Antibody Variants Against a Fungal NAD(P)-Binding Protein

A proline near the end of a proline-rich loop is the most distinctive residue of this site on the target, a fungal NAD(P)-binding protein. In the starting design, an antibody Fv, heavy-chain side chains gather around its ring, while the light chain reaches the neighbouring leucine and the start of a nearby helix. However plausible they look, the structures and binding effects described here are computed, not measured.

Target sequence: MASSIPVILCGRTEGIGAGVIEALKPEIEVIHFILTPEAGKNQIPALLKGDKNVLSDSGLGSKNYERTAEALLLGAGYSEEEIEEMREASKEVKGVPWLRPDTEKPAPPLGPEYGKALVARIKETMNGLAEKGEMGQDAVVWY

Starting design: VH: QVQLVQSGAEVKKPGASVKVSCKAFGYTFTRYAIHWVRQAPGQGLEWVGWILLYNGEINYAQKFQGRVTMTRDTSISTAYMELSRLRSDDTAVYYCARYDQRLFALDIWGQGTMVTVSS VL: DIQMTQSPSSVSASVGDRVTIACRASESVEKVLNWYQQRPGKAPQLLIYAADKLQSGVPSRFSGSGSGTDFTLTINSLQPEDFATYYCQQTLYEPSTFGGGTKLEIK

Numbering is sequential along each chain and follows no antibody convention. The proline is target Pro109, and against it lie heavy Ala33, His35, Trp50 and Tyr99. Each variant is made from, and compared with, the best design so far, here called the incumbent.

Light L92W seems to diminish predicted affinity severely. Light Leu92, in CDR-L3, rests against target Thr13 and Leu110, bridging separate segments of the site. With tryptophan there, the complex has no reliable modelled arrangement. The indole is probably too large for this space, and the starting design remains the incumbent.

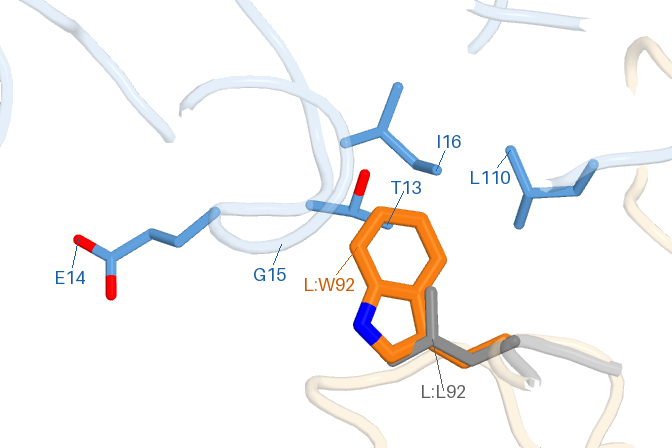
Light L92W is laid onto the earlier design's pose, with the old side chain gray, the new one orange, and target Thr13, Glu14, Gly15, Ile16 and Leu110 blue. Each close-up shows one of several predicted models, with close polar atoms joined by dashes; the text goes by what most predictions agree on, which may be fewer bonds.

In this model, light E94V appears to leave the antibody better at binding the target. This CDR-L3 position only grazes target Leu110, whether it holds glutamate or valine, so the contacts do not explain the gain. Removing a charge beside a hydrophobic side chain may help. The variant becomes the incumbent.

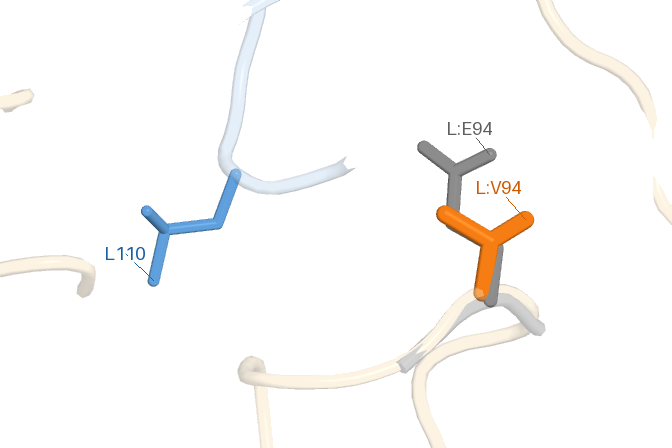
Light E94V is shown beside target Leu110.

According to the prediction, the light K31S variant binds about as well as the incumbent. Neither lysine nor serine at this CDR-L1 position makes lasting contact with the target, which may be why the loss of length and charge matters little. The swap is not kept.

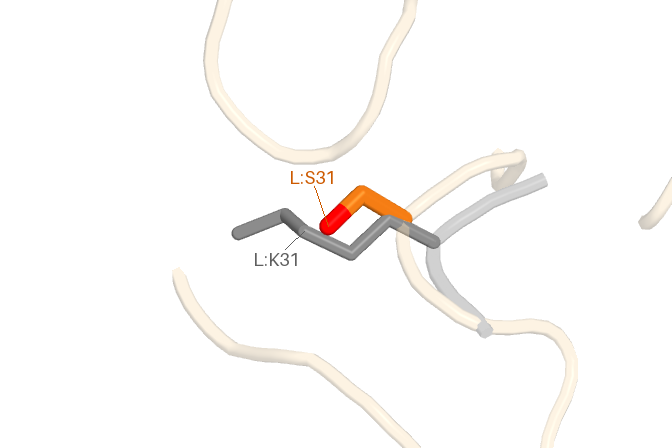
Light K31S is shown with no target residue near enough to draw.

If heavy T30Y is made, binding is expected to be comparable. Heavy Thr30, in CDR-H1, just brushes target Pro106, and tyrosine does no more. An aromatic ring can stack well on proline, but this one finds no such fit, and threonine stays.

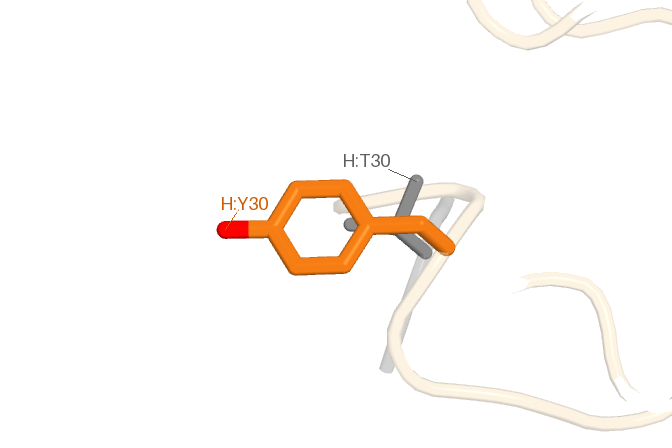
Heavy T30Y appears without any target residue in drawing range.

For light L92D, predicted affinity is much worse. In the incumbent, light Leu92 lies against target Thr13, whereas the aspartate variant cannot be placed on the target with confidence. Aspartate is no larger than leucine, so bulk is an unlikely cause. More probably, a partly buried position cannot accommodate a carboxylate that needs water or polar partners. Leucine is retained.

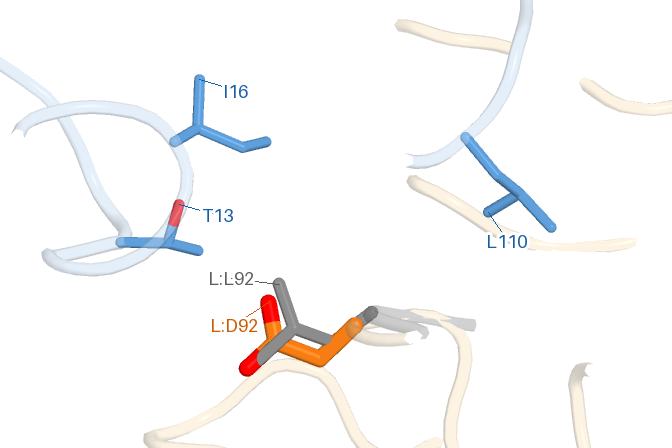
Light L92D is shown among target Thr13, Ile16 and Leu110.

Heavy A33F seems to weaken modelled binding sharply. The methyl group of heavy Ala33, in CDR-H1, sits directly against target Pro109, and with phenylalanine no dependable pose emerges. The added ring presumably fills the room that the proline needs. The incumbent stands.

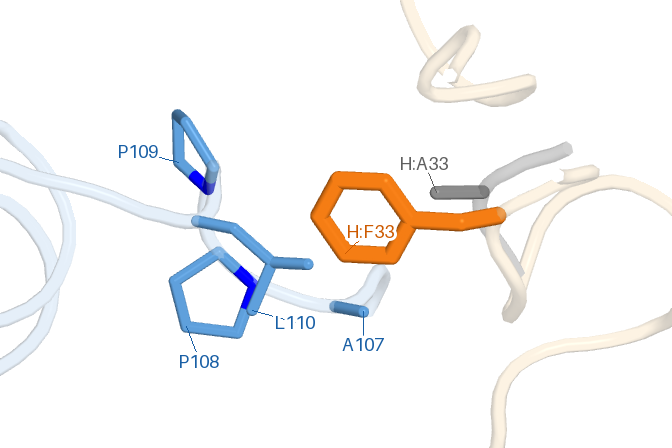
Heavy A33F is shown with the target loop from Ala107 to Leu110.

In this model, heavy Y99F appears to leave the antibody worse at binding. Heavy Tyr99, in CDR-H3, presses on target Pro109 and hydrogen-bonds to the backbone of target Leu110. Phenylalanine touches both residues but lacks the hydroxyl for that bond, and heavy Gln101 also loses its hold on target Thr103. New packing appears, of heavy His35 on target Leu110 and heavy Phe104 on target Ile16 and Tyr114, yet it apparently cannot repay the lost backbone bonds. Tyrosine stays.

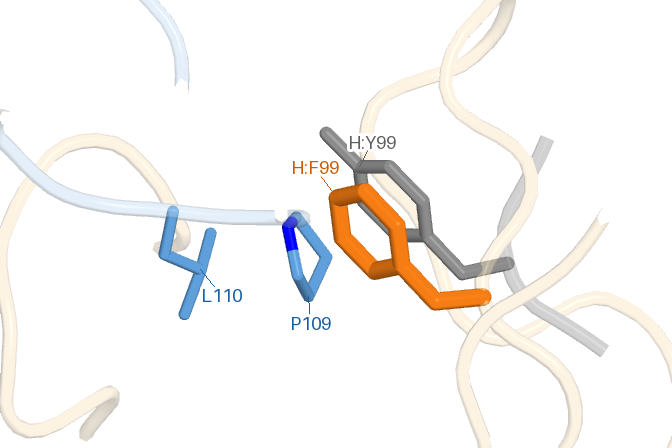
Heavy Y99F is shown beside target Pro109 and Leu110.

According to the prediction, the heavy E57M variant binds the target better than the incumbent. Heavy Glu57, in CDR-H2, holds its negative charge close to that of target Glu113. Methionine is neutral and flexible, and it settles against both target Pro108 and Glu113. Relief of repulsion and added packing probably both contribute, although this swap cannot separate them. The new incumbent carries light E94V and heavy E57M.

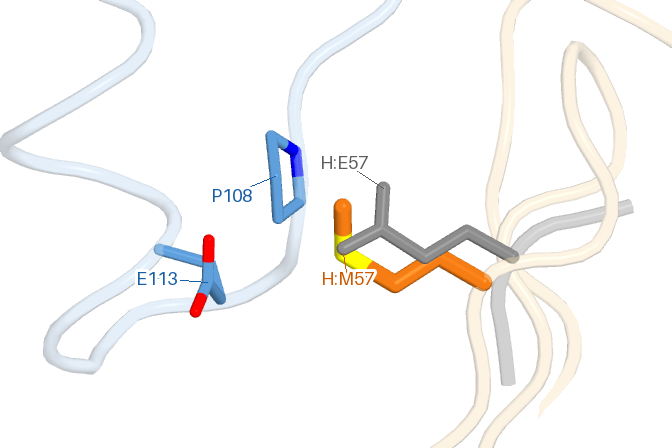
Heavy E57M is shown with target Pro108 and Glu113.

If heavy H35I+Y99F+Q101Y is made, binding is predicted to be poorer. In the incumbent, heavy Gln101 of CDR-H3 hydrogen-bonds to the backbone of target Thr103 and Lys105. Tyrosine trades these bonds for packing on target Ala76, Ala107, Pro108 and Tyr114. Heavy Phe99 meets target Leu110 without bonding to it, and heavy Ile35, in CDR-H1, gives up target Pro109 and only skims Leu110.

The target loop appears to shift. Heavy Ala33 and Met57 lose their contacts, while heavy Trp50 gains target Leu110, heavy Leu52 gains target Pro109, and the backbones of heavy Arg31 and target Ala107 form a hydrogen bond. This rearranged fit seems a poor exchange, though the loss cannot be divided among the swaps, and none is kept.

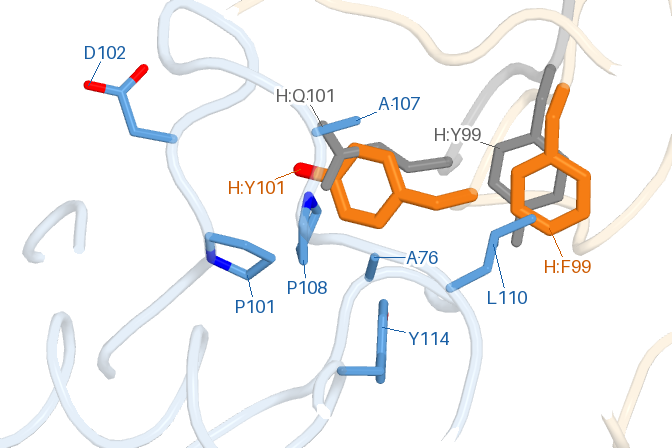
Heavy Q101Y and Y99F are shown with target residues including Ala76, Ala107, Pro108, Leu110 and Tyr114.

With heavy Y99I, computed affinity worsens. Isoleucine still lies against target Pro109 but cannot bond to the backbone of target Leu110, and a new contact between heavy Phe104 and target Tyr114 does not make up the difference. Read alongside the phenylalanine result, this suggests that hydrophobic contact is only part of what tyrosine supplies. The incumbent is unchanged.

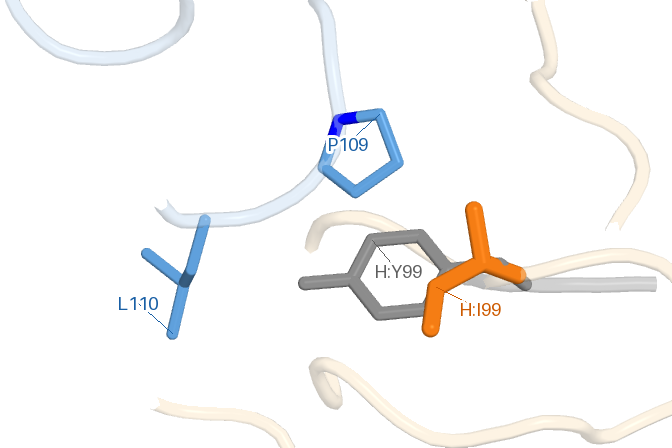
Heavy Y99I is shown next to target Pro109 and Leu110.

Heavy Y32S+L53P+L103I seems to enhance predicted affinity. The positions lie in CDR-H1, CDR-H2 and CDR-H3 respectively, and none touches the target consistently before or after, so the contacts leave the gain unexplained. Each adjoins residues that do touch it, which makes an effect on loop shape conceivable, but no single swap can be credited. All three join the incumbent.

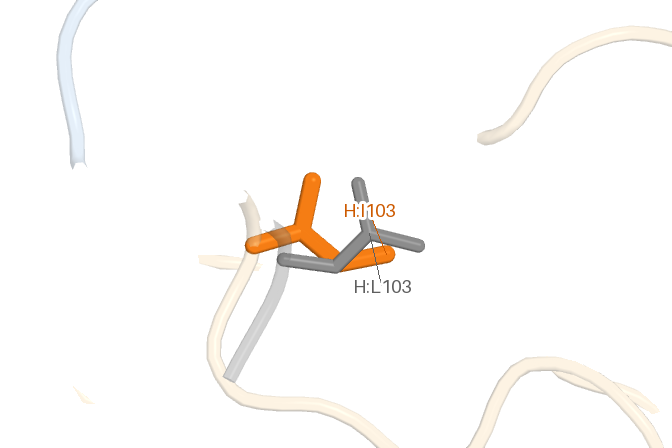
Heavy L103I is shown with no target residue close enough to include.

In this model, light E30Y appears to leave the antibody a poorer binder. Light Glu30, in CDR-L1, lies against target Thr13 and Glu14 and hydrogen-bonds to the backbone of target Glu14 and Gly15. These last residues begin a helix, where free amide groups typically welcome a carboxylate. Tyrosine keeps only the contact with target Thr13. An unfavourable approach of light Lys53 to target Arg12 also disappears, but losing the helix cap seems to cost more, and glutamate stays.

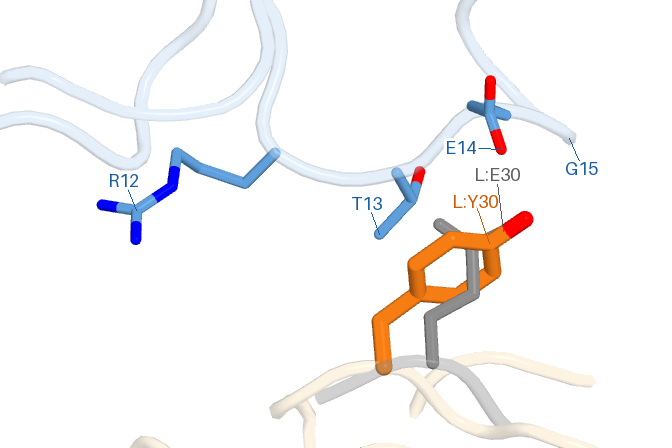
Light E30Y is shown with target Arg12, Thr13, Glu14 and Gly15.

According to the prediction, the heavy L52Y+Y99T+Q101L variant binds far less well than the incumbent. Heavy Leu52, in CDR-H2, ordinarily covers target Ala107 and Pro108, while heavy Tyr99 and Gln101 bond to the backbone of the same loop. The variant yields no trustworthy complex. Added bulk and lost hydrogen bonds are both plausible causes, but they cannot be separated, and all three swaps are dropped.

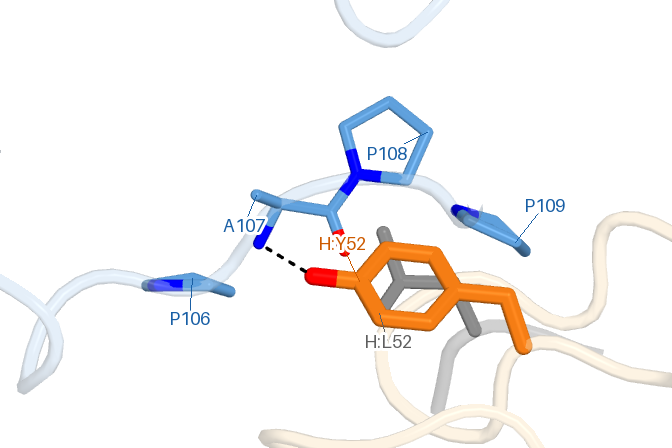
Heavy L52Y is shown along the target loop from Pro106 to Pro109.

If heavy R102I is made, binding is expected to be poorer. Arginine and isoleucine at this CDR-H3 position both rest on target Thr103, so the contacts offer no explanation. The long, positively charged side chain may suit a site with several glutamates. The swap is set aside.

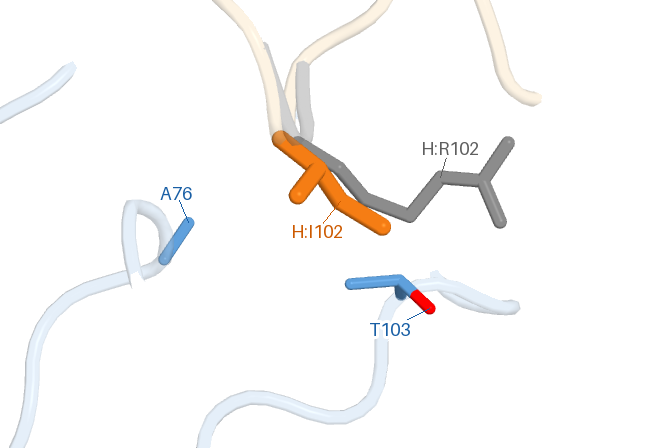
Heavy R102I is shown with target Ala76 and Thr103.

For heavy Y99N+Q101S + light L92H, computed affinity falls steeply. Heavy Asn99 still touches target Pro109 but makes no bond to the Leu110 backbone. The short heavy Ser101 gives up the bonds to target Thr103 and Lys105 and merely grazes Ala76 and Ala107, while light His92 leaves target Thr13 and scarcely reaches Gly15. Elsewhere, heavy Met57 loses target Pro108, heavy Phe104 exchanges target Gly77 for Tyr114, and heavy Arg31 gains a backbone bond to target Ala107. Several anchors seem to loosen together, so no one swap takes the blame, and the incumbent holds.

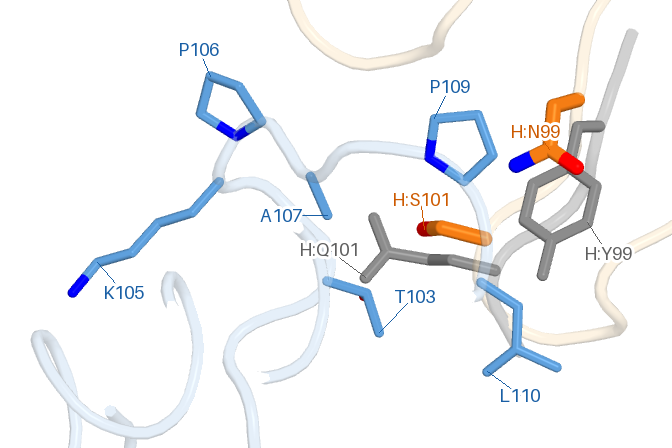
Heavy Q101S and Y99N are shown with target Thr103, Lys105, Pro106, Ala107, Pro109 and Leu110.

Heavy H35A+R102D + light L92I seems to diminish predicted affinity greatly. Heavy Ala35 no longer reaches target Pro109, although heavy Asp102 still meets target Thr103 and light Ile92 still meets target Thr13. Heavy Met57 slips from target Pro108, and heavy Gln101 releases target Thr103, whose backbone bonds to heavy Arg31 instead. A gap beside the proline and a reversed charge near target Glu104 could both contribute, but neither is tested alone. None of the swaps is kept.

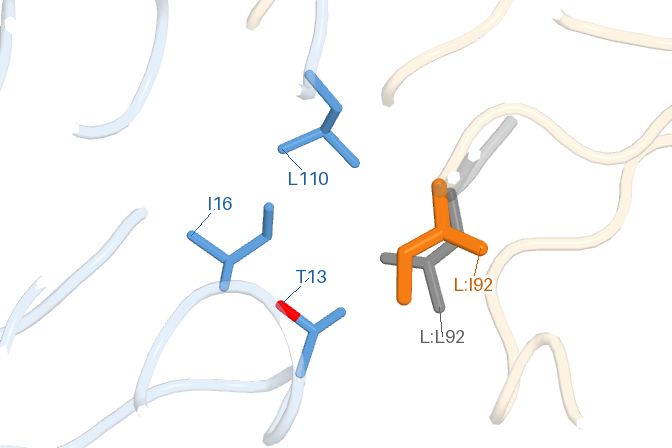
Light L92I is shown among target Thr13, Ile16 and Leu110.

The best design overall carries heavy Y32S+L53P+E57M+L103I and light E94V. It is predicted to bind far better than the starting design, and its interface is modelled with confidence.

Final design: VH: QVQLVQSGAEVKKPGASVKVSCKAFGYTFTRSAIHWVRQAPGQGLEWVGWILPYNGMINYAQKFQGRVTMTRDTSISTAYMELSRLRSDDTAVYYCARYDQRIFALDIWGQGTMVTVSS VL: DIQMTQSPSSVSASVGDRVTIACRASESVEKVLNWYQQRPGKAPQLLIYAADKLQSGVPSRFSGSGSGTDFTLTINSLQPEDFATYYCQQTLYVPSTFGGGTKLEIK

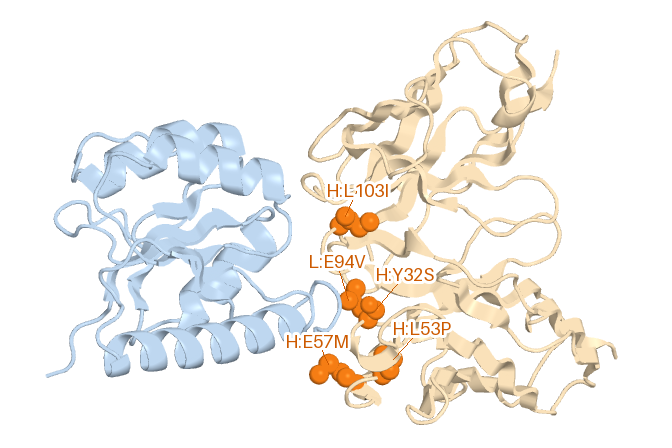
The whole final complex is shown with the target pale blue, the antibody pale orange, and the side chains that differ from the start as orange spheres.

The predictions favour a binder that encloses target Pro109 and hydrogen-bonds to the backbone around it. The enclosure combines a small residue at heavy 33 with the rings of heavy His35, Trp50 and Tyr99, and the bonds come from heavy Tyr99 and Gln101. On the light chain, they favour glutamate at 30 to cap the target helix and a medium-sized hydrophobic residue, leucine, at 92. At the margins, methionine at heavy 57 and valine at light 94 are preferred to glutamate, and arginine at heavy 102 to isoleucine, while heavy Ser32, Pro53 and Ile103 are supported only as a group. The changes to avoid are bulk at heavy 33, bulk or negative charge at light 92, an acid facing target Glu113, and any trade of hydrogen bonds to the target backbone for hydrophobic contact alone.